# A Minibinder Against the Sulfur Carrier Protein ThiS

The binder covers a face of bacterial ThiS built around the strand that leads into its glycine-rich C-terminal tail. Exposed valines and isoleucines give this surface a hydrophobic centre, with glutamates and arginines around it.

The target sequence is: MKLTINGEDREVAGGTVLALLAELGLNPAATVVEHNHEIVERAAYQETALAEGDVLELVRIVGGG

The 94-residue starting binder is: SKKEREALLKELAKEVEEDLKGDPEARADFIDFMKNDKAGRKAALTLLEIMEENPPEALSVEVDGPSPTAQRRARNLRFLLKKYKELKAKEKNQ

In silico complex, binder last:
Amino acid sequence: MKLTINGEDREVAGGTVLALLAELGLNPAATVVEHNHEIVERAAYQETALAEGDVLELVRIVGGG
Amino acid sequence: SKKEREALLKELAKEVEEDLKGDPEARADFIDFMKNDKAGRKAALTLLEIMEENPPEALSVEVDGPSPTAQRRARNLRFLLKKYKELKAKEKNQ
Repeated sequence: MKLTINGEDREVAGGTVLALLAELGLNPAATVVEHNHEIVERAAYQETALAEGDVLELVRIVGGG
Repeated sequence: SKKEREALLKELAKEVEEDLKGDPEARADFIDFMKNDKAGRKAALTLLEIMEENPPEALSVEVDGPSPTAQRRARNLRFLLKKYKELKAKEKNQ
């Protein structure tokens, strides 16, 4: 499945937003996701399906540890 | 609560506008972001949720990739994060 993520084309397994974040190694509790011009609430990541050609804008909130 | 979070966002946004007086282009962009970008305002509320769940002094906002949309969002969220950190630092010192 081909998506546009932060302005770059990526080939990914697809599925849900939650599955995508896991594939990318991103923390779903600390990632802000826009899917096709709509912010996805974090509680909805598991239920939000991805389709071929979808556009995502991801912003990470990271801690220094 | 959501209602308290929205009130906090309003207060932080006003503080950011004041801080940006010395940078009129950044200030105008931030005001437009908060007023006219529905996704931007929702992203700011999500940022506040994340900040409530995590120690604020260590947090930062990162974007991997060239997207102008993601970069603009991160820039404006960083302004909000900075003010939130300052607020929390003051609460600890009181």

The binder's strand pairs with the target backbone at R60 and V62. Its third helix lies across target A30, V32, I39, R42 and I61, while its fourth helix and the preceding loop meet target N6, E8, E34, E57 and V59.

Every structure and outcome here is a computed prediction, untested by experiment. Each step makes one or two swaps in the parent sequence, the best design so far, and is ranked against it. All swaps are in the binder.

## Step 1: S60L

With S60L in the binder's strand, the design ranks lower. Leucine keeps serine's backbone hydrogen bond to target V62 and adds side-chain contact with that valine, while binder R73 loses touch with target V59. The local contacts do not explain the drop, and the parent sequence stands.

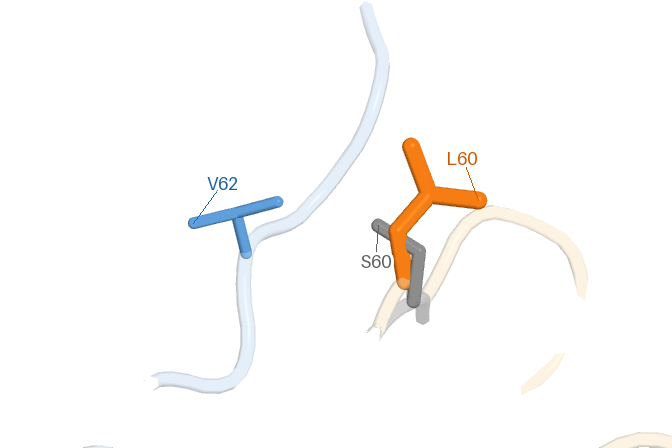
S60L beside target V62, with the old side chain in gray, the new one in orange and target residues in blue. Each close-up shows one of several predicted models, with close polar atoms joined by dashes; a bond that most other predictions lack is treated as absent in the text.

## Step 2: R73M

R73M, in the fourth helix, ranks much higher and becomes the parent sequence. Arginine forms a salt bridge with target E34 and rests against V59. Methionine gives up the charge pair but lies against E34, I39 and V59, and a flexible nonpolar chain plausibly suits this partly hydrophobic patch better.

A nearby binder loop also changes its hold. A39 leaves target I39, while K38 gains a backbone hydrogen bond to I39 and a salt bridge with target E38.

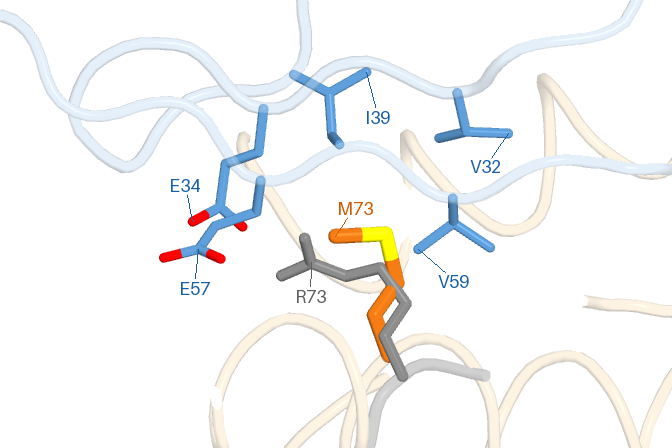
R73M among target V32, E34, I39, E57 and V59.

## Step 3: K42I

The third-helix swap K42I ranks much lower and is dropped. In the parent sequence, lysine lays its hydrocarbon stem against target I39 and pairs its charge with E41. Isoleucine keeps only the I39 contact, and binder K38 loses its hold on target E38 and I39. The site appears to need both reach and positive charge.

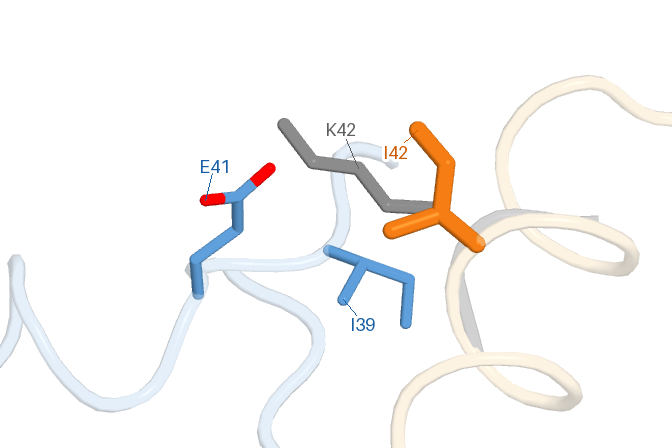
K42I beside target I39 and E41.

## Step 4: A39R/A58K

Two loop swaps, A39R/A58K, leave the ranking about level. Both alanines only graze the target. Arginine adds a salt bridge with target E34 and a hydrogen bond to the backbone of H37, lysine reaches target G64, and binder E62 pairs with target R60. These added contacts bring no net advantage, and neither swap is kept.

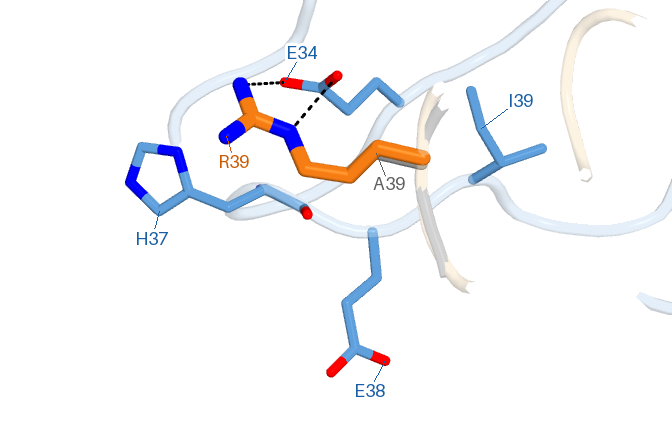
A39R near target E34, H37, E38 and I39.

## Step 5: K42V/A58T

K42V/A58T ranks much lower, so the parent sequence is unchanged. Threonine gains a backbone hydrogen bond to target G64. Valine, like isoleucine before it, touches target I39 but cannot pair with E41, and the binder K38 contacts vanish again. The resemblance to K42I points to position 42, although this step does not separate the swaps.

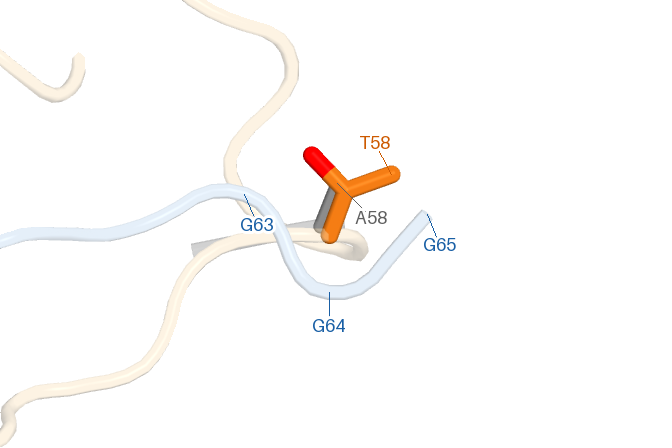
A58T beside target G63, G64 and G65.

## Step 6: A58K/Q71K

The design with A58K/Q71K ranks higher, and both swaps join R73M in the parent sequence. Position 58 still only brushes the target's tail, and position 71, in the fourth helix, has no lasting target contact before or after.

Elsewhere, binder P66 meets target G7 and binder A74 meets V59, while M73 withdraws from target E34 and I39. The gain may be indirect, but the contacts do not explain it, and neither lysine can be credited alone.

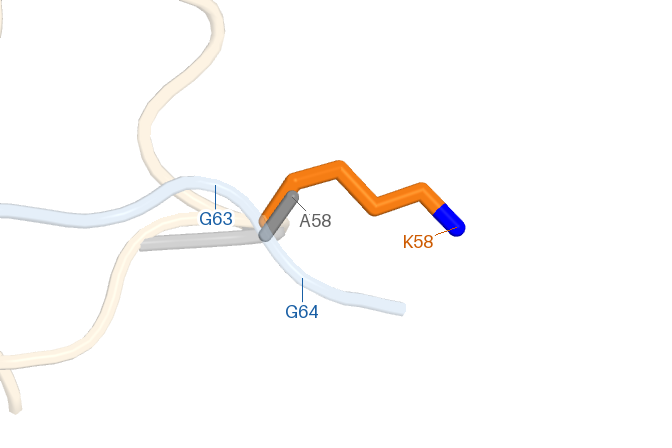
A58K near target G63 and G64.

## Step 7: D64N

D64N, in the loop after the binder's strand, ranks about the same and is not adopted. Asparagine preserves the hydrogen bond from the binder's backbone to target N6 but loses aspartate's salt bridge with target R60. That charge pair seems dispensable.

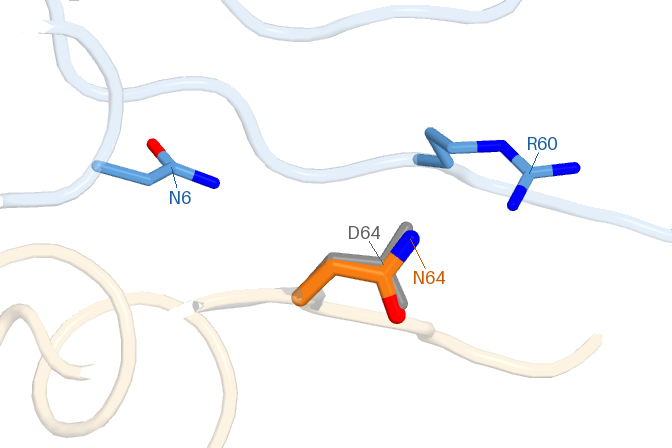
D64N with target N6 and R60.

## Step 8: M73R

Restoring arginine with M73R ranks much lower, and methionine stays. Arginine keeps contact with target V59 and recovers the E34 salt bridge. Binder A39 returns to target I39, and K38 lets go of E38 and I39. This mirrors step 2, suggesting that methionine helps partly by allowing the K38 loop to settle against the target.

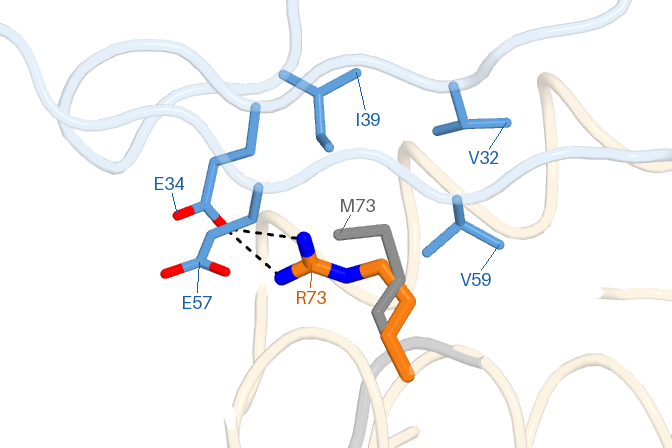
M73R among target V32, E34, I39, E57 and V59.

## Step 9: L47F/A70L

Enlarging a side chain in each of two helices, L47F/A70L ranks lower and is set aside. Phenylalanine still meets target I61, and leucine fills out alanine's faint contact with target N6 and E57. However, binder L59 and V61 both lose target I61, and T46 loses target V32. Extra bulk may push the surfaces apart, though either swap could be responsible.

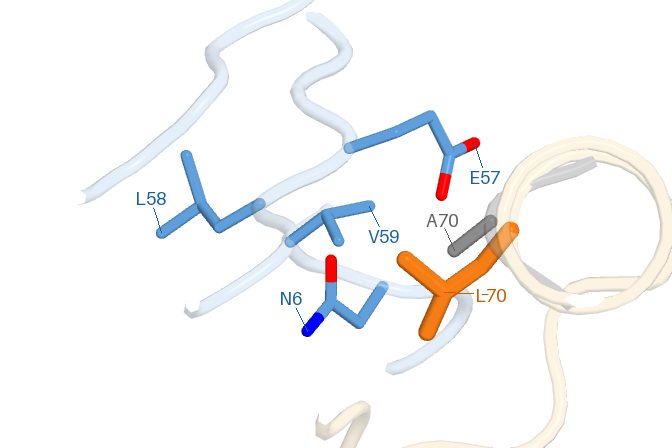
A70L near target N6, E57, L58 and V59.

## Step 10: E62Q

The ranking hardly moves with E62Q, and the parent sequence keeps glutamate. Glutamine holds the same backbone hydrogen bond to target R60 and the same contact with V62, and also leans against R60. Backbone pairing appears to matter more than charge at this strand position.

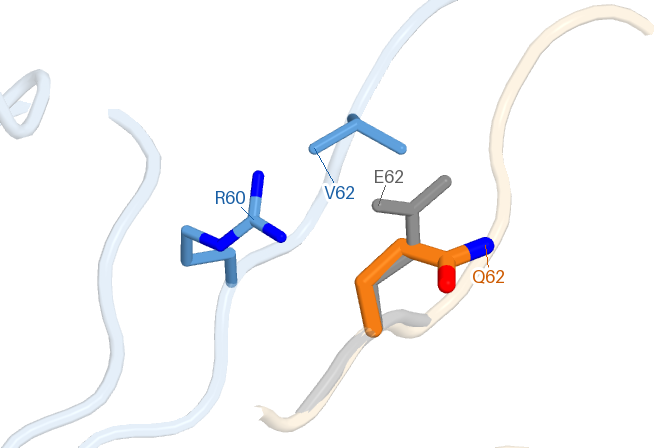
E62Q beside target R60 and V62.

## Step 11: E53Y/S60K

E53Y/S60K ranks lower and is not carried forward. Tyrosine, in the third helix, loses glutamate's salt bridge with target R42 and finds no stable partner. Binder T46 and I50 also part from R42, although E49 moves closer. Lysine at 60 retains the backbone bond to target V62. A looser hold on R42 is a plausible cause, but position 60 may contribute.

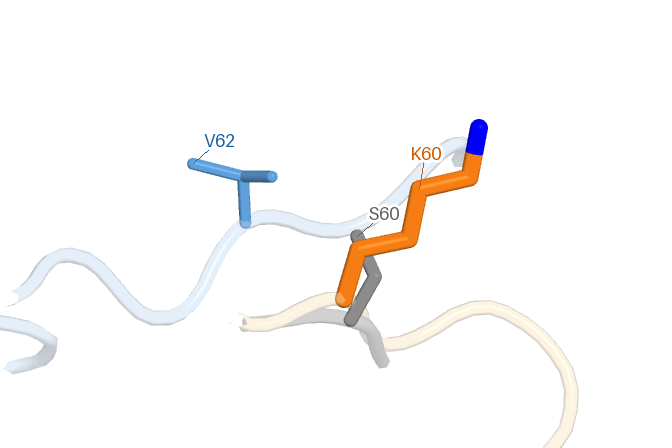
S60K beside target V62.

## Step 12: K58N

K58N ranks on a par with the parent sequence, which remains in place. Asparagine settles against target G64, where lysine makes only glancing contact. A positive charge does not seem to be required beside this tail.

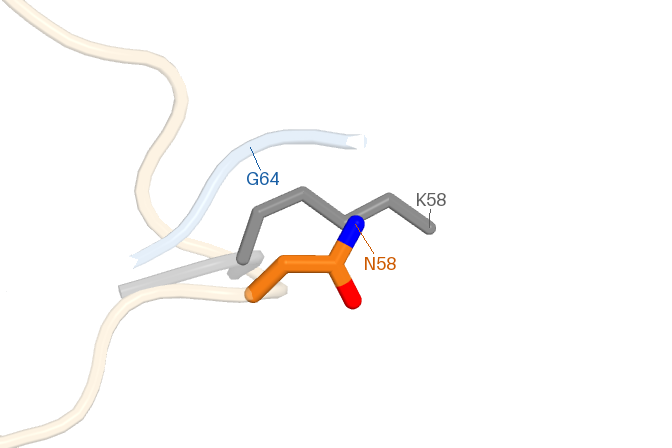
K58N beside target G64.

## Step 13: E53A/S60T

The pair E53A/S60T ranks lower and is discarded. Threonine keeps the strand pairing and adds a side-chain hydrogen bond to the backbone of target V62, while alanine abandons the R42 salt bridge. As in step 11, binder A74 also leaves target V59. The lost charge pair may matter, but both steps also replace S60, whose swap alone lowers the ranking in step 1.

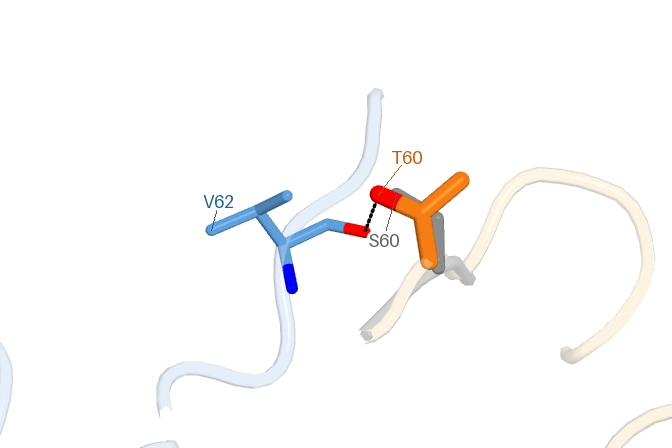
S60T beside target V62.

## Step 14: L47V/S67P

With L47V/S67P the design ranks much lower, leaving the parent sequence as it is. The shorter valine still reaches target I61. Serine 67, in the loop before the fourth helix, forms hydrogen bonds with the backbone of target N6 and with E57. Proline has neither an amide hydrogen nor a hydroxyl, and it loses both bonds while resting against N6 and G7.

Binder K42 also separates from target E41. Proline is a chemically reasonable suspect, but its effect is not isolated.

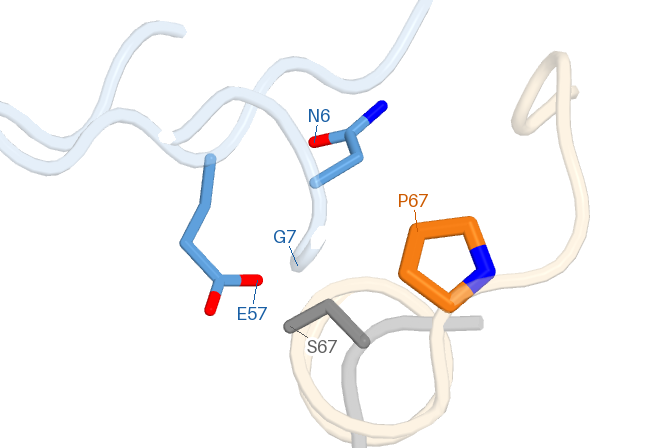
S67P near target N6, G7 and E57.

## Step 15: K58L

For K58L the ranking is essentially unchanged, and lysine is retained. Leucine forms a backbone hydrogen bond with target G64 and touches G65, going beyond lysine's light contact. The glycine tail is probably flexible, which may be why holding it more closely earns so little.

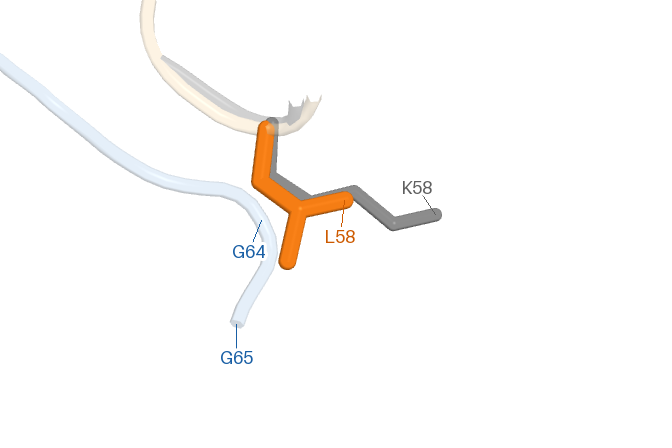
K58L beside target G64 and G65.

## Step 16: L47R/E49Y

L47R/E49Y, both in the third helix, ranks much lower and is not kept. Where leucine touches target I61, arginine also extends over A30, T31 and V32, forming hydrogen bonds with Y45 and the T31 backbone. Tyrosine trades glutamate's salt bridge with target R42 for a hydrogen bond, and binder K38 again loses target E38 and I39. Placing a charge in a largely nonpolar site and weakening the link to R42 could each be costly.

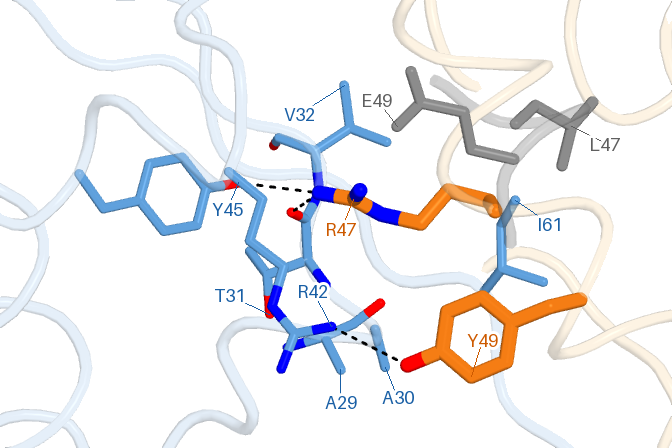
L47R/E49Y among target A29, A30, T31, V32, R42, Y45 and I61.

## The resulting design

The best design carries A58K/Q71K/R73M. It ranks much higher than the start, and its interface is predicted with confidence.

Its sequence is: SKKEREALLKELAKEVEEDLKGDPEARADFIDFMKNDKAGRKAALTLLEIMEENPPEKLSVEVDGPSPTAKRMARNLRFLLKKYKELKAKEKNQ

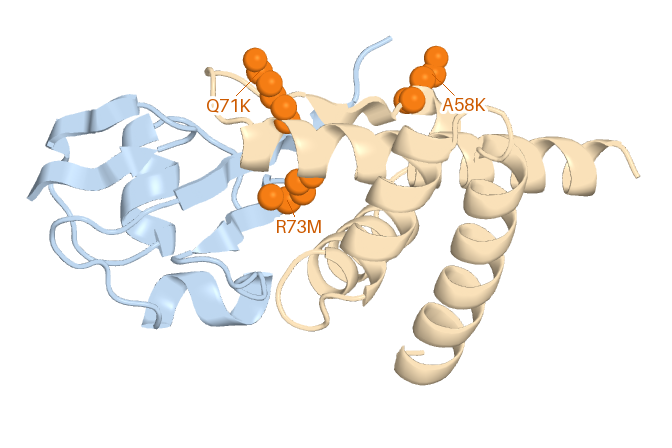
The whole final complex, with the target in pale blue, the binder in pale orange and the side chains that differ from the start as orange spheres.

## What ThiS wants from a binder

The predictions favor a strand paired with target R60 and V62, flanked by moderately sized nonpolar side chains: binder L47, I50, L59 and V61 around target I61, and V63, M73 and A74 against V59. The clearest preferences are methionine over arginine at binder position 73, and lysine over a short branched residue at 42, where it spans target I39 and E41. Every step that loses binder K38's hold on target E38 and I39 ranks much lower.

Serine is favored over leucine at binder position 60. On the weaker evidence of paired swaps, the predictions also favor leucine at 47, glutamates at 49 and 53 facing target R42, serine at 67 bonding to target N6 and E57, and a small residue at 70. Binder positions 58, 62 and 64 tolerate losing their charge.

The changes to avoid are those that dislodge the K38 loop, crowd target I61 or remove hydrogen bonds to N6 and E57. Added contacts, particularly with the glycine tail, do not by themselves predict a better binder.